# Tuning a minibinder against a DUF5753 domain

The starting design is a helical minibinder of 63 residues, modelled against a DUF5753 domain-containing protein from Actinomycetes.

Target sequence: MERAGLRRAQEERLPLYERTSRFRVYSSWLIPGLIQTRAYTTAALCAIRERRGLVDDVEAAVAIRMQRQRLLHTGERRFAFLIEESVLRSGIGGSETMAEQLAHLLAISSLANVSVGVVPMRPDRVRWPVESFWIFDVSEVNVELVSGFLTVTQPGEIAMYAQAFGELTEHAVYGAAARALISSAAGSLD

Starting binder: GMSEEEKDEFFRKKMEEYYKKGKLSRFFTPEMVENLDKLSEEEKEELLKEFRKDFEFFFGDDI

The predicted pose of the binder on its target:
């Protein structure tokens, strides 16, 4: 099998994003790509490229990902980003990169068409994060797996992810409460 | 669906419900919740707009 580059993978997903009106995104490991800074994206894609032995086209893939973020500001799209607090505290790219990323997250959370929820870390938590996933309208779910990339289009299975998203939202904080956790994570980078 | 006025009334009641149940801290810091009764009407309306946005985005399938 020819090793596909990061650029091609990013290009193949753009049409789905362009036709989607409502995004529900749960992230347990990385900041969602649509709201990553350039530095964070570079660090994440470099790590993915090294791990999977892909061709070195990180710069092209980063450029595509940054251009795709125009979707936050064009069209009539609504974004619900649900992020585990542990993601906010990860050191991807180092402290300066994370600080910039968290400041960007605060800025994005103020957009009228974006809402950010944070699932707090708790010592008594009995619900484990499962895979991260993206729900596109009621039409498709995407999941990144160790062995590949899962596209879910069966309505019953999509409903299972919608149910999981709803259950996770019961454990999250929003608005100023979420921004407080984001700010706390930024403060802990020193 | 609901008119904008009906939605405003629904979310005012929902916010009050969350306050009474101790759930409003999921949307506002504890300091903000403790000082809710000290806010001007304009300030309360801004908090309601934020609460409505976050609620609709994550729980809107229930409305």
């Amino acid at each position: 099998m020819e090793r596909a580059g990061l650029r091609r993978a990013q290009e193949e997903r753009l049409p789905l994003y362009e036709r989607t009106s409502r995004f529900r995104v749960y992230s347990s490991w990385l900041i969602p790509g649509l709201i990553q800074t350039r530095a964070y994206t570079t660090a994440a894609l470099c790590a993915i490229r090294e791990r999977r032995g892909l061709v070195d086209d990180v710069e092209a893939a980063v450029a595509i990902r940054m251009q795709r973020q125009r979707l936050l500001h064009t069209g009539e799209r609504r974004f619900a980003f649900l992020i585990e607090e542990s993601v906010l505290r990860s050191g991807i790219g180092g402290s300066e990169t994370m600080a910039e990323q968290l400041a960007h997250l605060l800025a994005i959370s103020s957009l009228a068409n974006v809402s950010v929820g944070v699932v707090p870390m708790r010592p008594d938590r009995v619900r484990w994060p499962v895979e991260s996933f993206w729900i596109f309208d009621v039409s498709e779910v995407n999941v990144e797996l160790v062995s590949g990339f899962l596209t879910v289009t069966q309505p019953g299975e999509i409903a299972m992810y919608a149910q999981a998203f709803g259950e996770l939202t019961e454990h999250a904080v929003y608005g100023a409460a979420a921004r407080a956790l984001i700010s706390s994570a930024a403060g802990s980078l020193d | 669906g609901m008119s904008e006025e009906e939605k405003d009334e629904f979310f005012r009641k929902k916010m009050e419900e969350y306050y009474k149940k101790g759930k409003l801290s999921r949307f506002f810091t504890p300091e903000m919740v403790e000082n809710l009764d000290k806010l001007s009407e304009e300030e309360k309306e801004e908090l309601l707009k934020e609460f409505r946005k976050d609620f609709e985005f994550f729980f809107g399938d229930d409305i």

The binder's fourth helix lies across the target's strands, setting Phe57, Phe58 and Phe59 against them and the neighbouring residues. Lys53 and Asp54 add hydrogen bonds, while Glu50 and Asp61 pair with target arginines. From the second helix, the binder's Arg26 and Phe27 follow the target's chain from Thr169 to Ala177.

Nothing here has been measured: all structures and effects on binding are a model's predictions. Each mutant is built from, and compared with, the best design so far, called the reference.

## 1. Thr29 to Ile and Phe57 to Ile

Per the model, these swaps appear to compromise binding severely. In the reference, the binder's loop residue Thr29 rests on the target's Ala176, and Phe57 covers Arg78, Phe79 and Asn113 through Ser115. The mutant cannot be placed reliably, so its contacts are unknown, and neither swap can be singled out.

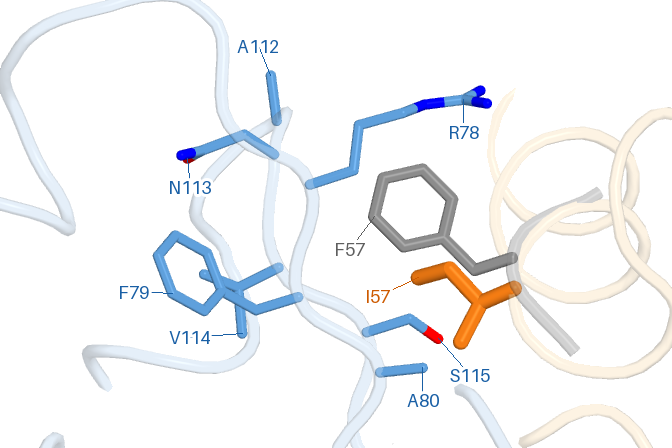
Phe57 to Ile, laid onto the reference pose near the target's Arg78, Phe79 and Ser115, with the old side chain gray, the new one orange and target residues blue. Here and below, any dashes link polar atoms that lie close in one sampled model; the text counts only contacts that most of the models share.

## 2. Phe58 to Met

The Met58 mutant is predicted to engage the target less strongly than the reference does. Phe58 fills a largely hydrophobic pocket between the target's strands and its Phe165, Thr169 and Tyr174. Methionine occupies the same site but no longer reaches Phe81, Leu82 or Gly117, and the binder's neighbouring phenylalanines also lose some packing. A slim, flexible chain probably fills this space less well than a flat ring.

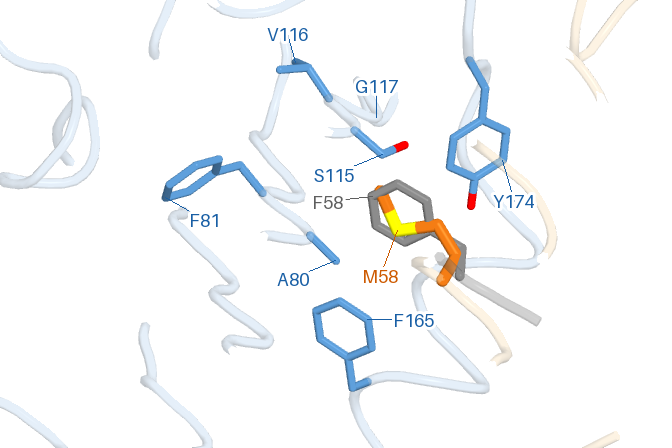
Phe58 to Met, with the target's Ala80, Phe81, Gly117, Phe165 and Tyr174.

## 3. Asp54 to Arg

Set against the reference, this mutant falls far short in predicted binding. The binder's Asp54 hydrogen bonds to the target's Ser115 and the backbone of Gly175 while lying against Tyr174. With arginine, no dependable pose emerges. A long, positive hydrogen bond donor is presumably a poor substitute for a short, negative acceptor here.

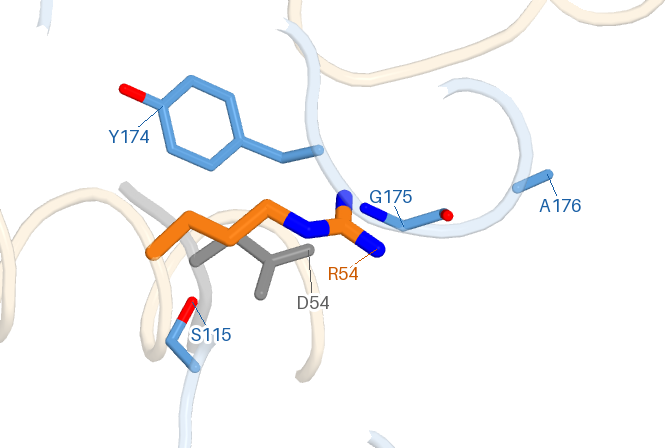
Asp54 to Arg, beside the target's Ser115, Tyr174 and Gly175.

## 4. Glu50 to Asp and Lys53 to Trp

The computed consequence of these swaps is greatly weakened binding. The binder's Glu50 forms a salt bridge with the target's Arg179, and Lys53 hydrogen bonds to the backbone of Ser109, Leu111 and Val114, just beyond the end of a helix. The mutant's position is uncertain. Tryptophan could hardly reproduce the way a lysine tip serves clustered carbonyls, though the shortened acid may also contribute.

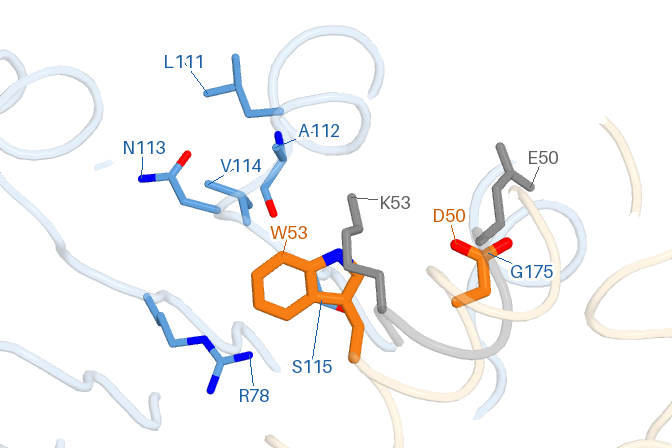
Lys53 to Trp and Glu50 to Asp, laid onto the reference pose near the target's Leu111, Ala112 and Val114.

## 5. Arg26 to Gln and Phe28 to Glu

For this mutant, we'd expect binding on par with the reference's. Gln26 gives up arginine's salt bridge with the target's Glu170 and its hydrogen bond to the Thr169 backbone. It bonds instead to the backbone of Glu170 and keeps the links to Ala172 and Tyr174, suggesting that polar backbone contacts matter more than charge. Binder residue 28 only grazes Ala176 and Ala177 in either form. The swaps are not kept.

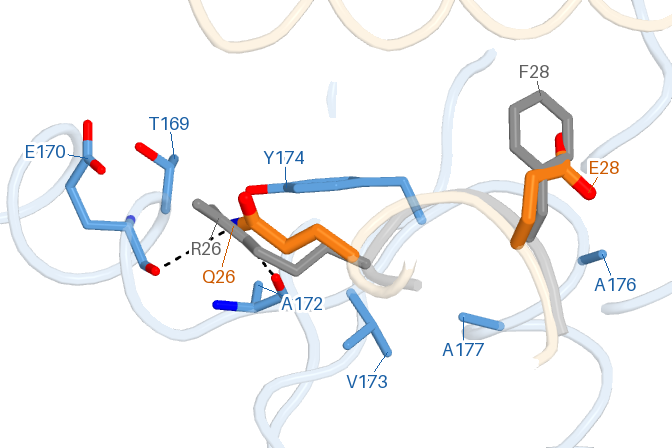
Arg26 to Gln and Phe28 to Glu, along the target's Glu170, Ala172, Tyr174 and Ala176.

## 6. Phe59 to Val

In the prediction, this swap appears to cut binding sharply. The binder's Phe59 leans on the target's Thr169 and Tyr174, whereas valine makes no lasting contact, probably because it is too short. A new salt bridge from the binder's Asp61 to the target's Arg78 does not make up the difference.

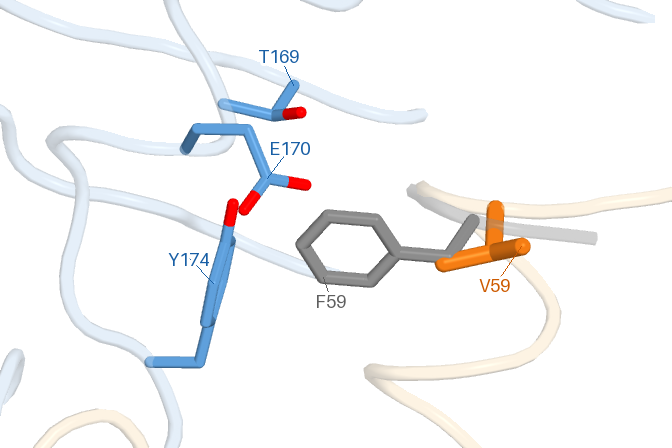
Phe59 to Val, facing the target's Thr169, Glu170 and Tyr174.

## 7. Phe57 to Val

The Val57 mutant is modelled as engaging the target about as strongly as the reference does. Valine lets go of the target's Arg78, Phe79 and Val114, keeps Asn113 and Ser115, and picks up Ala80. The binder's backbone gains hydrogen bonds to the target's Arg78 and Arg22, while Arg26 and Phe58 shed some contacts. These gains and losses seem to cancel, and the reference stays.

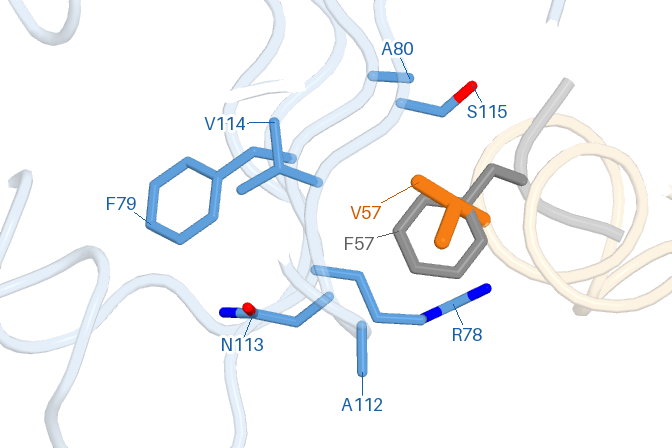
Phe57 to Val, among the target's Arg78, Ala80, Asn113 and Ser115.

## 8. Arg26 to Leu

Compared with the reference, this mutant underperforms badly in predicted binding. The binder's Leu26 merely rests against the target's Tyr174, without any of arginine's hydrogen bonds or its salt bridge. Since the mutant carrying glutamine held its ground without that salt bridge, the missing hydrogen bonds are the likelier cause.

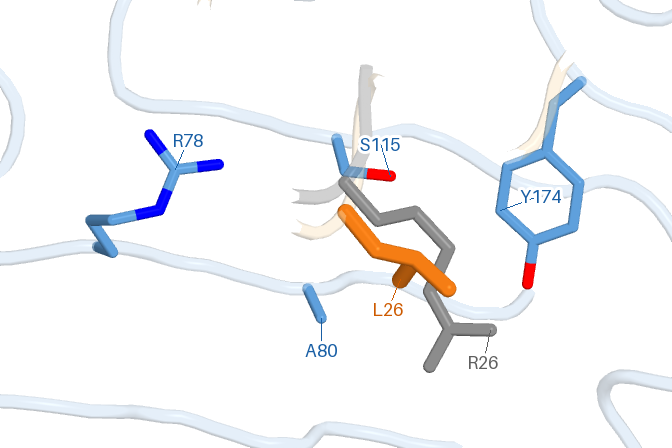
Arg26 to Leu, with the old binder laid onto the new pose near the target's Arg78, Ala80, Ser115 and Tyr174.

## 9. Gly60 to Glu

The predicted consequence of this swap is strengthened binding. Gly60, in the binder's fourth helix, has no side chain to offer the target. Glutamate forms salt bridges with the target's Arg22 and Arg78, although the binder's Asp61 loses its own to Arg22. An acid plausibly suits this positive patch, and glutamate also generally favors helices more than glycine does. This mutant becomes the reference.

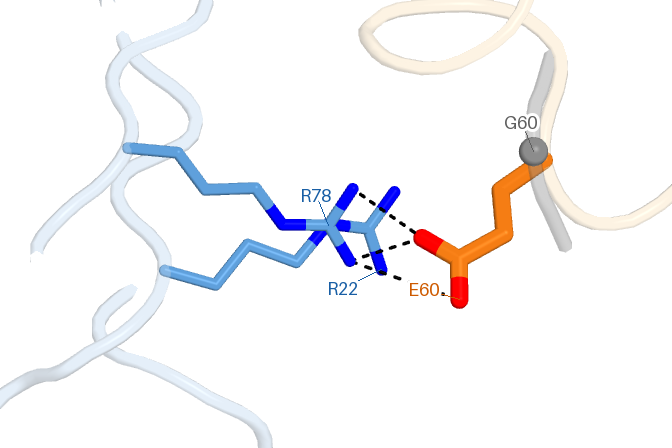
Gly60 to Glu, with the target's Arg22 and Arg78.

## 10. Phe28 to Gln and Phe58 to Tyr

With these swaps, we'd expect binding far weaker than the reference's. The binder's Gln28 loses what was only a glancing contact. Tyr58 keeps Ser115 and Tyr174 but loses the rest of the target's pocket, including Leu82 and Phe165. A hydroxyl that is hard to fit into hydrophobic surroundings is the likelier culprit, though this mutant does not isolate it.

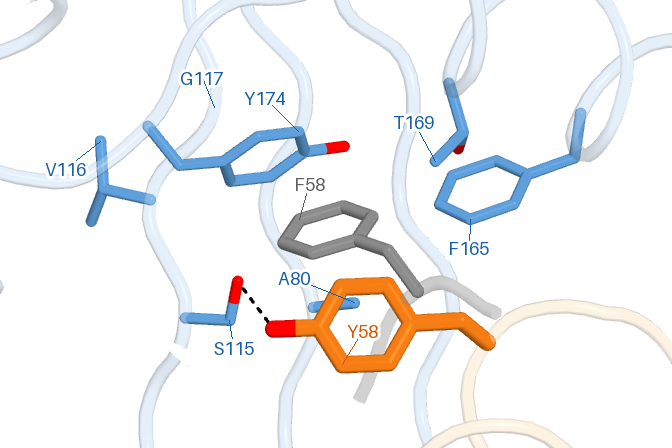
Phe58 to Tyr, with the target's Ala80, Ser115, Phe165 and Tyr174.

## 11. Arg26 to Gln and Phe57 to Ile

According to the model, this pair appears to boost binding. The binder's Gln26 again bonds to the backbone of the target's Glu170, Ala172 and Tyr174. Ile57 trades Arg78 and Phe79 for Ala80 while holding Asn113 through Ser115. Elsewhere, the binder's Asp61 regains its salt bridge to the target's Arg22, and Asp62 no longer sits near the like-charged Glu170.

Neither swap can claim the credit alone, and both enter the new reference. Ile57 being acceptable here casts suspicion on Thr29 to Ile in mutant 1, although the backgrounds differ.

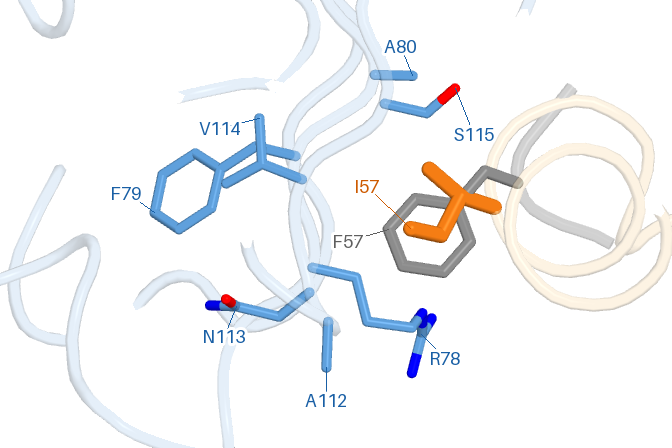
Phe57 to Ile, among the target's Ala80, Asn113, Val114 and Ser115.

## 12. Phe27 to Tyr and Phe59 to Arg

This mutant is predicted to engage the target much less strongly than the reference does. The binder's Tyr27 preserves the packing on Tyr174 and the backbone bonds to Ala176 and Ala177. Arg59 replaces packing on the target's Thr169 and Tyr174 with a hydrogen bond to the Thr169 backbone and a salt bridge to Glu170. As with valine, losing that packing may be costly, but a penalty from Tyr27 cannot be excluded.

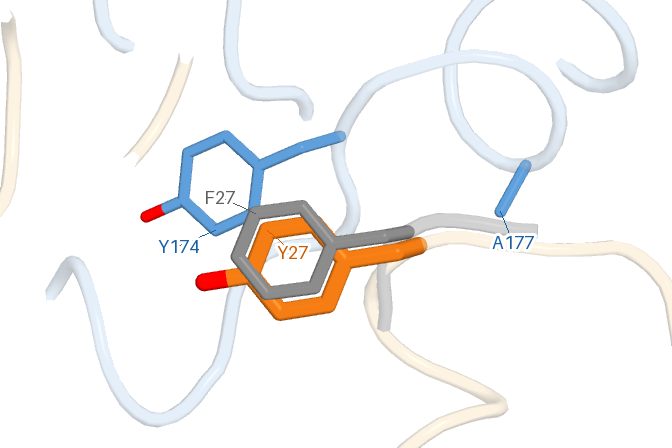
Phe27 to Tyr, beside the target's Tyr174 and Ala177.

## 13. Ile57 to Pro

Next to the reference, this mutant lags far behind in computed binding. The binder's Ile57 sits against the target's Ala80 and Asn113 through Ser115, but with proline the model finds no convincing arrangement. Proline lacks the backbone hydrogen that a helix needs, so it probably distorts the segment carrying Asp54, Phe58 and Phe59.

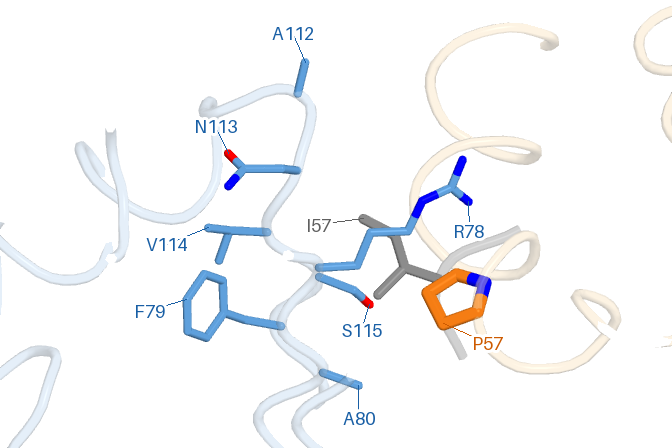
Ile57 to Pro, near the target's Ala80, Asn113 and Ser115.

## 14. Gln26 to Leu and Ile57 to Glu

The modelled consequence of these swaps is much weaker binding. The binder's Leu26 keeps the backbone bond to Tyr174 but loses the hydrogen bonds to Glu170 and Ala172. Glu57 gains a salt bridge to the target's Arg78 and a backbone bond to Arg22, yet gives up packing on Ala80, Asn113 and Val114. The binder's Phe58, Phe59 and Glu60 also lose packing. Leu26 was already damaging alone, so the effect of Glu57 remains unclear.

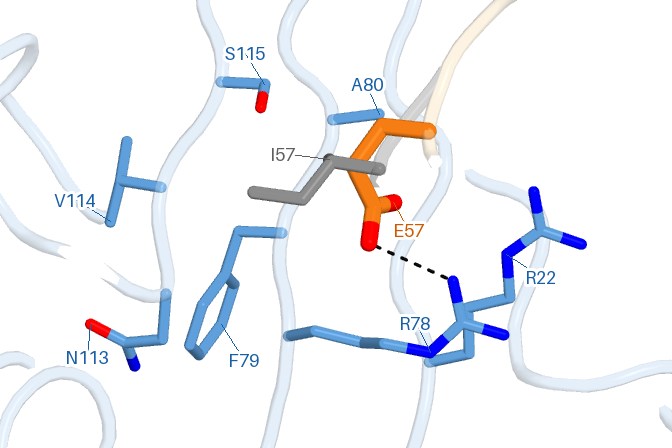
Ile57 to Glu, with the target's Arg22, Arg78 and Ser115.

## 15. Phe59 to Ile

For the Ile59 mutant, we'd expect binding weaker than the reference's. Like valine, isoleucine fails to hold the target's Thr169 and Tyr174, and the binder's Glu60 loses its salt bridges as well. New hydrogen bonds from the binder's Gln26 and Glu56 do not compensate. Hydrophobicity seems insufficient without the ring's reach.

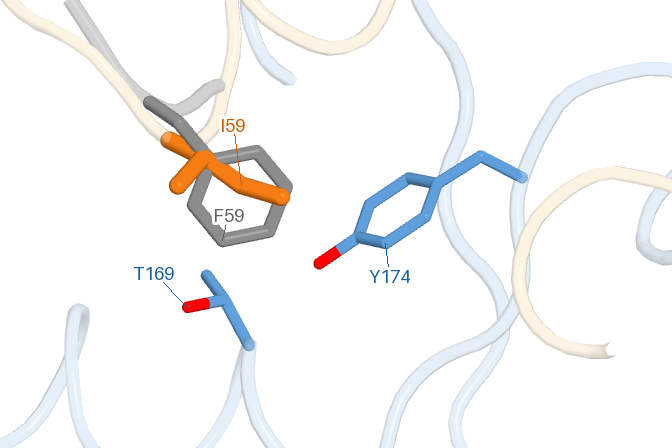
Phe59 to Ile, facing the target's Thr169 and Tyr174.

## 16. Glu50 to Lys

Per the model, this swap appears to be neutral. The salt bridge to the target's Arg179 disappears, and the binder's Lys50 finds no stable partner. Tolerance of a full charge reversal suggests that this bridge contributes little, pointing to Lys53 to Trp as the likelier problem in mutant 4. The reference keeps Glu50.

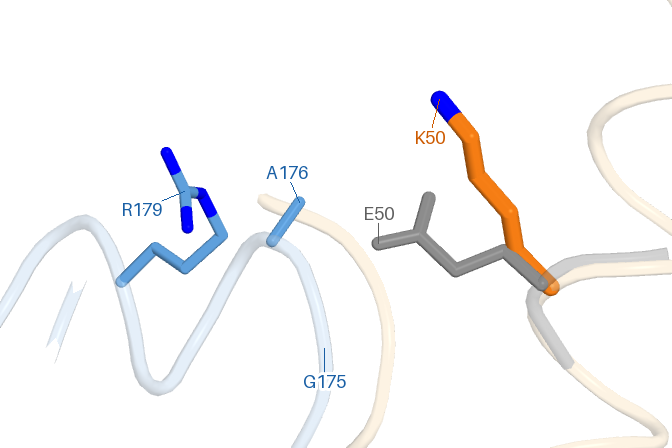
Glu50 to Lys, near the target's Gly175, Ala176 and Arg179.

## The resulting design

The best design overall is mutant 11, carrying Arg26 to Gln, Phe57 to Ile and Gly60 to Glu. Its interface is modelled with confidence, and it is predicted to bind far better than the starting design.

Final binder: GMSEEEKDEFFRKKMEEYYKKGKLSQFFTPEMVENLDKLSEEEKEELLKEFRKDFEIFFEDDI

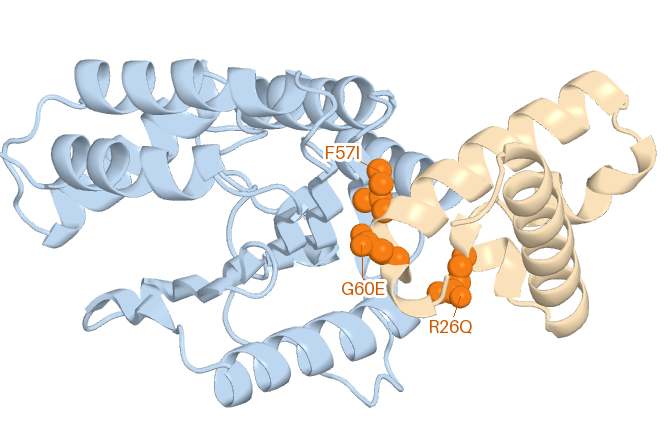
The whole final complex, with the target pale blue, the binder pale orange and the side chains that differ from the start as orange spheres.

## What this target wants

The predictions favor phenylalanine at binder position 58, filling the pocket lined by the target's Ala80, Leu82 and Phe165, and at 59, covering Thr169 and Tyr174. Position 57 is more forgiving, accepting Phe, Val or Ile.

Around this core, they favor hydrogen bonding side chains: Asp54 for the target's Ser115 and Gly175, probably Lys53 for the backbone near Leu111, and Gln or Arg at 26 for the backbone around Ala172. An acid at binder position 60 suits the target's Arg22 and Arg78, whereas the charge at 50 seems to matter little.

The predictions argue against leucine at 26, arginine at 54, proline at 57 and smaller aliphatic residues at 58 or 59. Less certainly, they also discourage Ile29, Trp53, Tyr58 and Arg59, each seen only alongside another swap.